User: The target is a LytTR family transcriptional regulator from Pseudomonas, possibly just one domain: MRTIITAQLFGKKLSIPFSEITHFTSGDKYVSAHYPGGELLLDEALKRIEDEFGDYLTRTHRSALVKTHLIVHLVRHIASKRGEVQLEGVDELIPVSETCLRRITGVIESRRRLAA

The starting binder is a 76-residue minibinder: SEKEAYVEAYVARLEGQRGDWGERTFNFLHELLRRRDPGADSPAAKAALGRAVEAMFERRVERQVAGLRRLLRQLD

Backbone model:
Amino acid sequence: MRTIITAQLFGKKLSIPFSEITHFTSGDKYVSAHYPGGELLLDEALKRIEDEFGDYLTRTHRSALVKTHLIVHLVRHIASKRGEVQLEGVDELIPVSETCLRRITGVIESRRRLAA
Amino acid sequence: SEKEAYVEAYVARLEGQRGDWGERTFNFLHELLRRRDPGADSPAAKAALGRAVEAMFERRVERQVAGLRRLLRQLD
Repeated sequence: MRTIITAQLFGKKLSIPFSEITHFTSGDKYVSAHYPGGELLLDEALKRIEDEFGDYLTRTHRSALVKTHLIVHLVRHIASKRGEVQLEGVDELIPVSETCLRRITGVIESRRRLAA
Repeated sequence: SEKEAYVEAYVARLEGQRGDWGERTFNFLHELLRRRDPGADSPAAKAALGRAVEAMFERRVERQVAGLRRLLRQLD
């Protein structure tokens, strides 16, 4: 497992530690690795990231993986049957698809049991 | 410079998110608050939350830009 994530910008390498990444999202062409100061665009598939780092990440959406230990709150939207999660230290709310709601609920419940 | 143009474009992208980000953040936090306190539905409480969400967005922009500039220093 890599501990440093690297990408190219202006023909040069940019890197950030995996420990600083809060979540990954996929867009049109790139996967973004998000950290408290911005994002690093990767030329890798989100599935590849999930396969390598899966012990530390929870998938919330077909286009989003989040650091499991950063999940703080889940809000469910009854009409759409979807939700959003708040991550510790992250201002962006992360979408949660209908099929991922039980997984997120399980993570939060598991953490509550450990804290008790 | 190339770096400053990149930062400027990044800021413009963040500012374009203000409306949607604010609405989603308000709705999320309002739901969390009213689960504990029905007083969160009052006009005064909603107005206060609205101001807090606006301040949160401003801090988000500041934090994101500072982080991008820090990352770009790797290119110096």

Where do they meet?

Expert: Two binder helices lie across a site made mostly of strands and loops. Helix 1 reaches the target's L9 and F10 and a patch around H73, V75 and L93. Helix 2 runs past the target's acidic D91 and E92, its Y35–G38 loop and L14. All structures and binding changes here come from computation, with no laboratory measurement behind them.

User: What does R35→L + L71→W do to the binder?

Expert: It is predicted to weaken binding, so the parent sequence stays. In the parent, R35 on helix 1 grazes the target's L74–R76, and L71 on helix 2 rests against target L14 and Y35. Tryptophan may be too bulky there, but the mutant cannot be placed reliably, leaving the cause open.

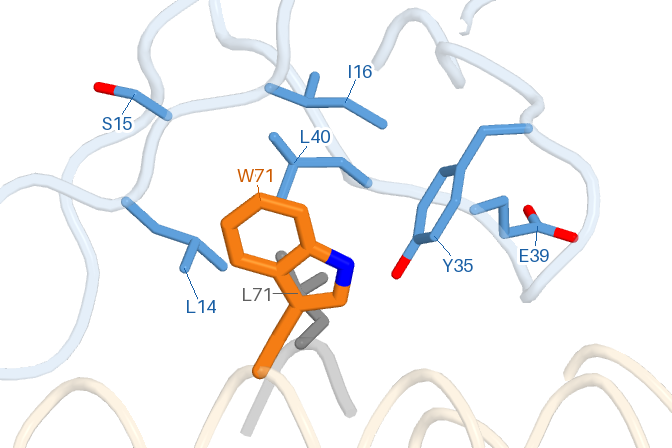
L71→W near target L14, Y35 and L40, with the old side chain gray, the new one orange and target residues blue. Throughout, dashed lines are the polar contacts of just the one model drawn; only those that persist from model to model count as bonds in the text.

User: And R24→H + L71→R?

Expert: Predicted affinity is lower, and the mutant is dropped. R24 on helix 1 forms salt bridges with target E84 and E92, which the shorter, mostly neutral histidine would struggle to keep. Arginine at 71 brings charge to a hydrophobic contact. Either could matter, though the binding geometry is again uncertain.

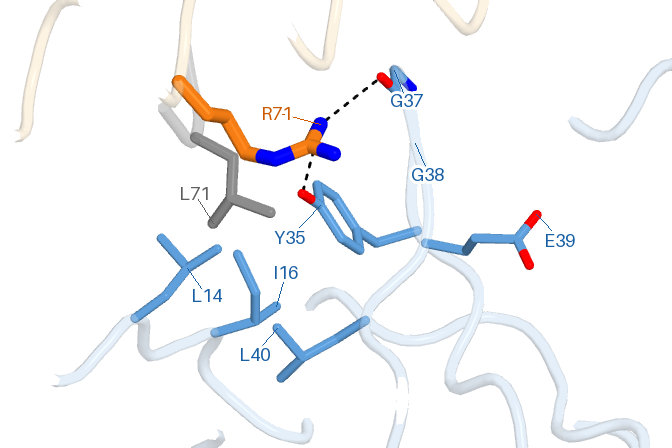
L71→R with target L14, Y35 and L40.

User: How about R63→A + L68→I on helix 2?

Expert: The calculation disfavors the pair, so neither is kept. R63 touches target P36 and pairs with D91, a salt bridge alanine cannot make. L68 hydrogen-bonds to target G37 through its backbone. Without a dependable model of the mutant complex, the lost charge is only a possible explanation.

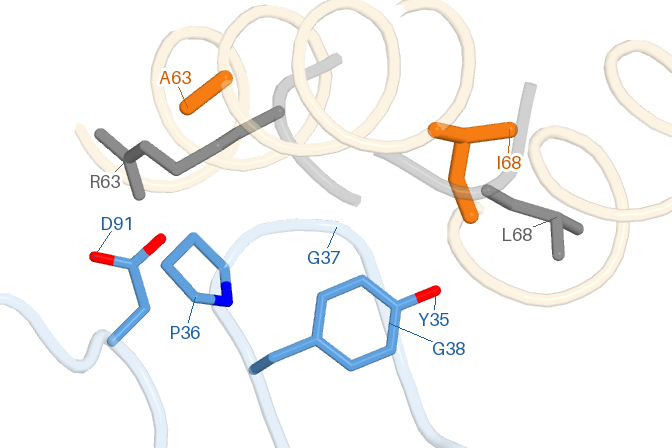
R63→A + L68→I beside target P36, G37 and D91.

User: What happens with T25→W on helix 1?

Expert: It is predicted to strengthen binding greatly, and this mutant becomes the parent sequence. Threonine only brushes target L93. Tryptophan lies against target Q86, D91, E92 and L93 and hydrogen-bonds to the D91 backbone. Its broad ring, carrying an NH donor, seems to cover surface that threonine cannot reach.

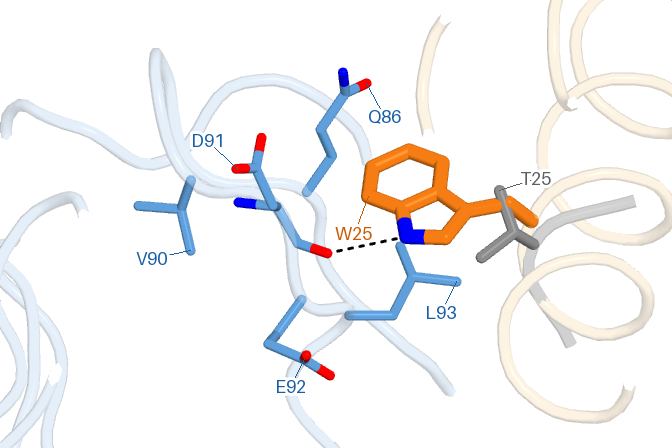
T25→W among target Q86, D91, E92 and L93.

User: What about L32→N + L72→M?

Expert: Predicted affinity is much lower, so the parent stands. L32 on helix 1 sits against target H73 and V75, whereas asparagine makes no lasting contact, and the binder's neighboring F28 and E31 also lose packing. Position 72 on helix 2 only skims target F10 with either residue. That points toward the loss of leucine at 32, without isolating it.

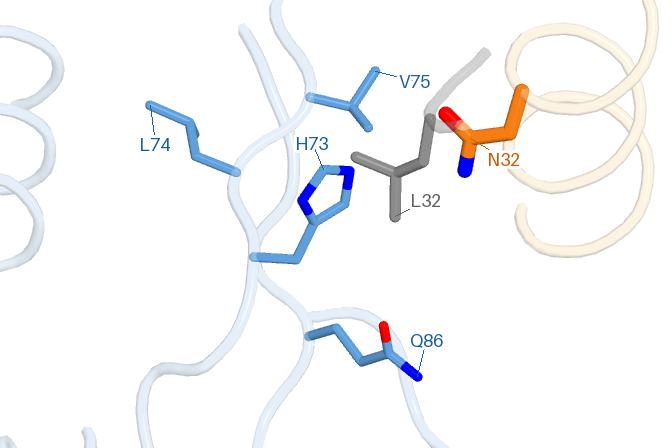
L32→N beside target H73 and V75.

User: And Y10→K + E15→L on helix 1?

Expert: The calculation favors this mutant, making it the new parent sequence. The contacts don't explain why. Y10 grazes target G38, but neither K10 nor either residue at 15 holds on to the target, and the binder's G67 loses a backbone hydrogen bond to target Y35.

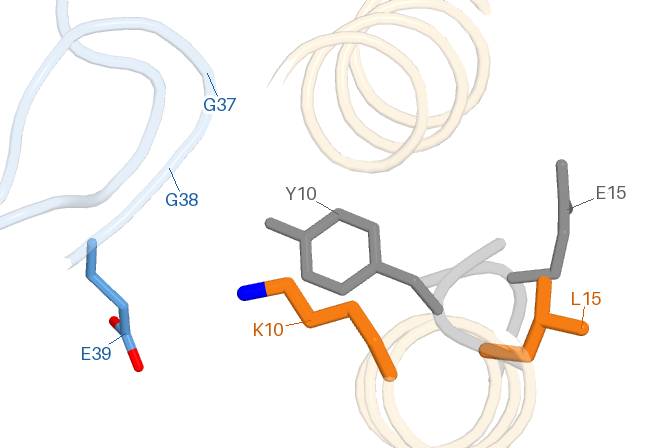
Y10→K + E15→L, shown with target G37, G38 and E39.

User: How does L32→E + L75→I fare?

Expert: It is predicted to weaken binding sharply and is discarded. Glutamate at 32 keeps contact with target H73 but loses V75, plausibly because a charged group suits valine poorly. At the end of helix 2, isoleucine still meets target K12 and L14, but trades F10 for L9 and loses leucine's backbone hydrogen bond to K12. Both mutations may contribute.

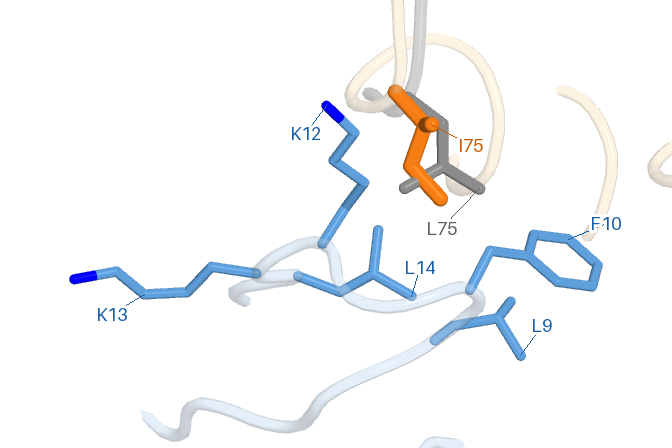
L75→I with target L9, F10, K12 and L14.

User: What does K10→R + L32→Y give?

Expert: Lower predicted affinity, so the parent is unchanged. R10 only just reaches target G38. Tyrosine retains leucine's contacts with target H73 and V75 and adds a hydrogen bond to H73. Elsewhere, the binder's R60 loses a salt bridge to target D91, and its R35 switches backbone partner from target L74 to R76. The larger ring may shift the fit, although R10 cannot be excluded.

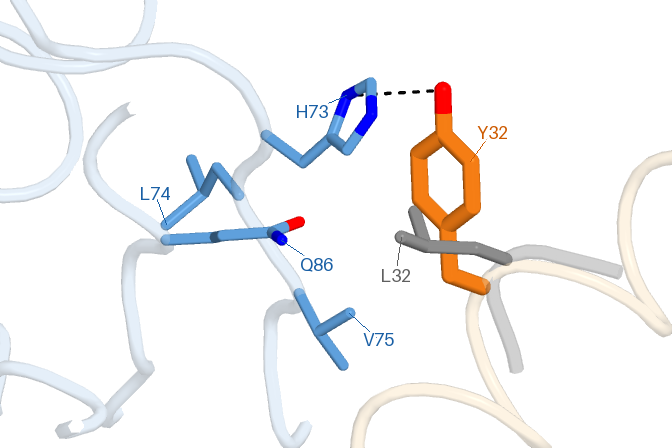
L32→Y next to target H73 and V75.

User: And V11→R + W25→T?

Expert: This pair is strongly disfavored by the calculation and is not kept. Position 11 on helix 1 stays off the target either way. Threonine at 25 gives up tryptophan's broad packing and its hydrogen bond to target D91, leaving a faint touch on L93. That mirrors T25→W, making the lost ring the likely cause.

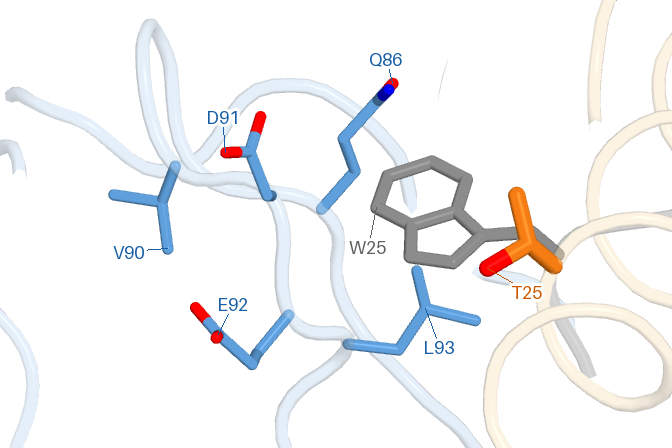
W25→T facing target Q86, D91, E92 and L93.

User: What about K3→R, near the start of helix 1?

Expert: Predicted affinity is essentially unchanged, and K3 stays. Lysine brushes target F10, while arginine comes near the like-charged target K12. Neither appears to offer much at this edge of the site.

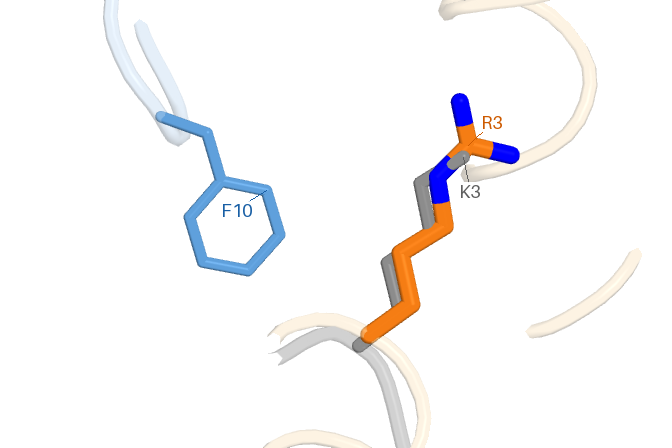
K3→R near target F10.

User: And L68→Y?

Expert: The calculation rates it about level with the parent, which is retained. Leucine now only skims target G37, and tyrosine skims G37 and G38, so the ring finds little to grip. A salt bridge appears between binder K10 and target E39 without an evident net benefit.

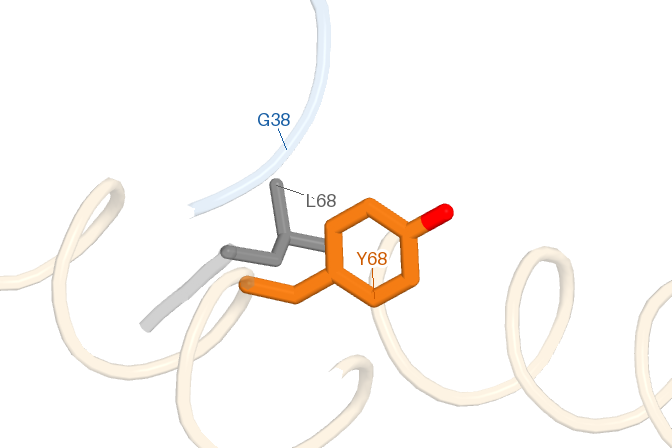
L68→Y beside target G38.

User: What happens with F28→L + G67→M?

Expert: Predicted affinity falls steeply, and the parent stays. F28 on helix 1 spans target H73, V75, E84, V85, Q86 and L93. Leucine keeps only V75, Q86 and L93, and the binder's W25, E31 and L32 lose contacts too. Methionine on helix 2 gains packing with target P36 and G37, yet the shrunken contact at 28 probably dominates.

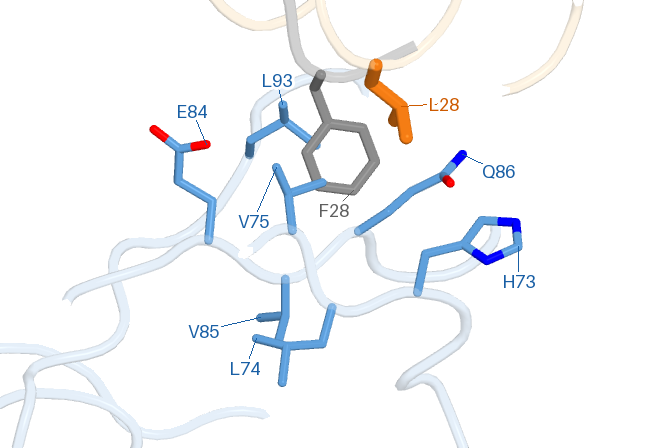
F28→L among target H73, V75, E84, V85, Q86 and L93.

User: How about R24→V + R60→S?

Expert: Together they are predicted to weaken binding, so both arginines remain. R24 lies only loosely against target E84 and L93 in this parent, and valine settles against L93. R60 on helix 2 forms salt bridges with target D91 and E92, whereas serine keeps only packing and a hydrogen bond with D91. Removing positive charge near these acids is a plausible cost.

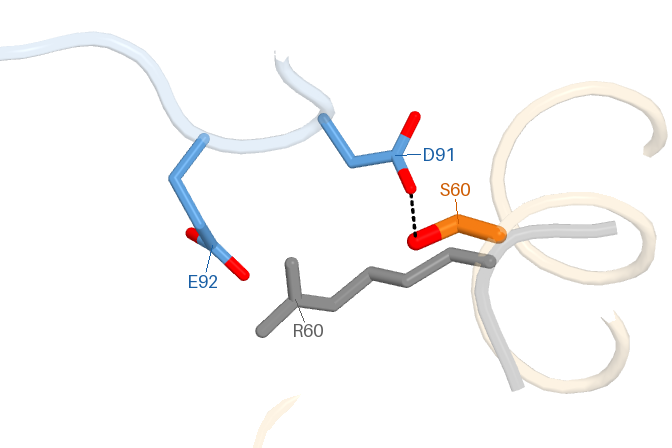
R60→S opposite target D91 and E92.

User: And E31→K + Q74→L?

Expert: Predicted affinity hardly moves, and neither is adopted. Lysine on helix 1 keeps glutamate's contact with target V75 and adds a hydrogen bond to H77. Leucine on helix 2 loses glutamine's hydrogen bond to the target S15 backbone and most of its contact with L14. The effects may cancel, or both may be small.

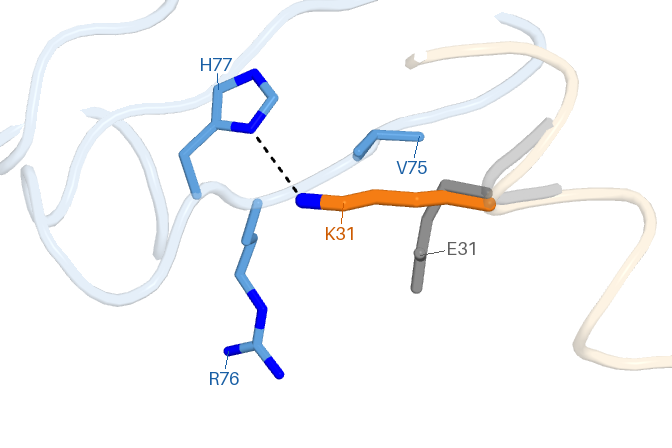
E31→K with target V75, R76 and H77.

User: What does F28→Q + Q64→H do?

Expert: The calculation disfavors it, leaving the parent in place. Glutamine at 28 reaches only target V75 and L93. Histidine on helix 2 preserves contact with target G37 and adds a hydrogen bond to D91, which apparently does not make up for the missing aromatic ring.

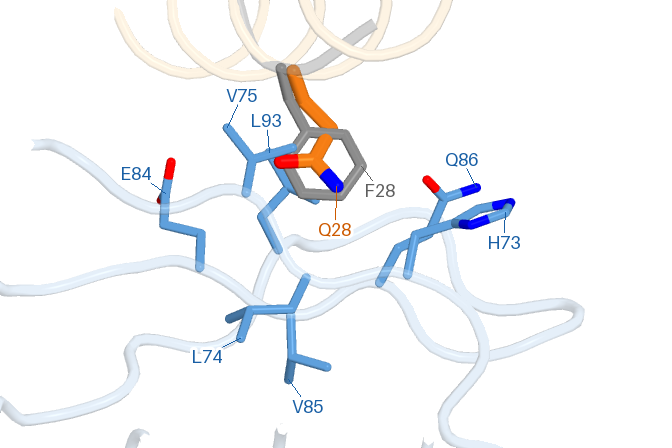
F28→Q amid target H73, V75, E84 and L93.

User: And F28→D + E31→T?

Expert: Predicted affinity is far lower, and the mutant is set aside. Aspartate retains only target V75 and L93 and puts negative charge near E84, while threonine at 31 lets go of V75. Every replacement of F28 comes with a second mutation, but their shared loss of contacts suggests this patch needs the ring's breadth.

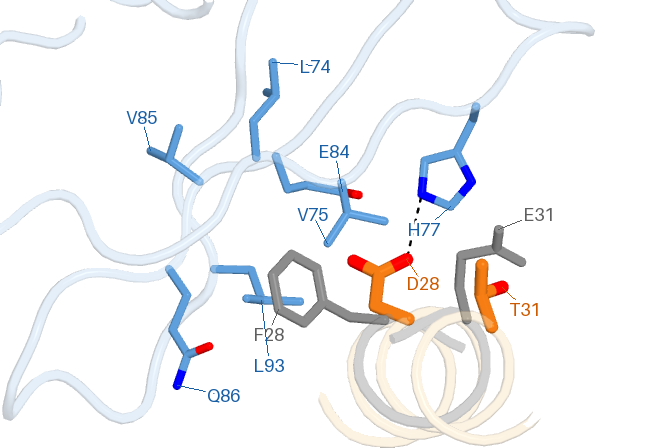
F28→D + E31→T with target V75, E84 and L93.

User: What about Y6→M + K10→Q on helix 1?

Expert: This mutant is predicted to strengthen binding and becomes the parent sequence. Tyrosine contacts target L9 and F10, whereas flexible methionine contacts F10 and K12. Glutamine hydrogen-bonds to the target G37 backbone, where lysine has no stable partner. Binder E2 exchanges its contact with target F10 for a salt bridge to K12, and binder A9 now meets F10. The region seems to resettle, and neither mutation can be credited alone.

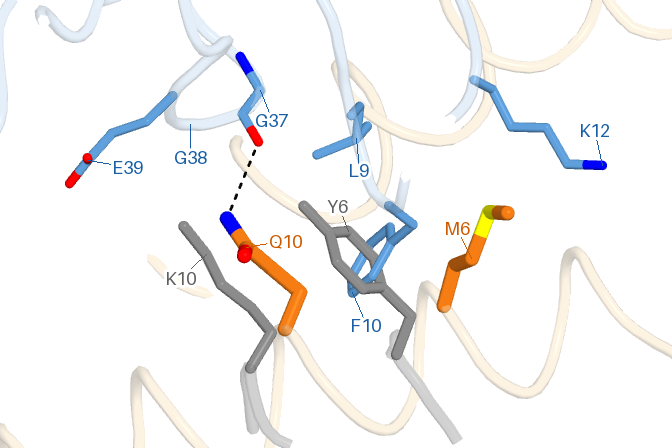
Y6→M + K10→Q near target F10, K12 and G37.

User: And E2→A?

Expert: It lowers predicted affinity, so E2 stays. Alanine cannot form the salt bridge to target K12, and binder A9 also slips off target F10. The charge pair probably helps hold the start of helix 1 in place.

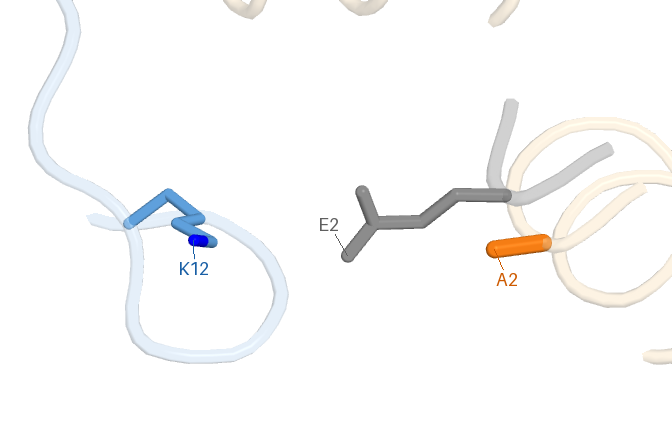
E2→A beside target K12.

User: Which design comes out best overall?

Expert: The one carrying Y6→M + Y10→Q + E15→L + T25→W relative to the start. Its predicted affinity is far higher than the starting binder's, and its interface is modelled with confidence: SEKEAMVEAQVARLLGQRGDWGERWFNFLHELLRRRDPGADSPAAKAALGRAVEAMFERRVERQVAGLRRLLRQLD

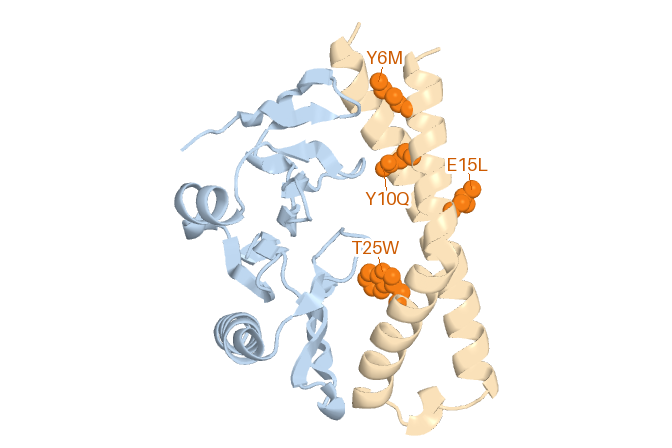
The whole final complex, with the target pale blue, the binder pale orange and side chains that differ from the start as orange spheres.

User: So what does this target want from a binder?

Expert: The predictions favor a broad aromatic and hydrophobic face on helix 1: tryptophan at 25 against target Q86 and D91–L93, phenylalanine at 28 across the strands bearing H73, V75 and V85, and leucine at 32 beside H73 and V75. The evidence is most direct for W25.

Around that face, they favor complementary charge, with binder E2 opposite target K12 and, less firmly, arginines at 24, 60 and 63 opposite target E84, E92 and D91. Binder M6 and Q10 are favored as a pair, meeting target F10 and K12 and the G37 backbone. Leucines at 71 and 75 cover target L14, though their replacements come only in double mutants.

The changes to avoid, by these predictions, are shrinking 25 or 28, placing polar or acidic side chains at 28 or 32, and stripping the charges that pair with the target. An added hydrogen bond or salt bridge does not reliably raise predicted affinity, especially when packing is lost elsewhere.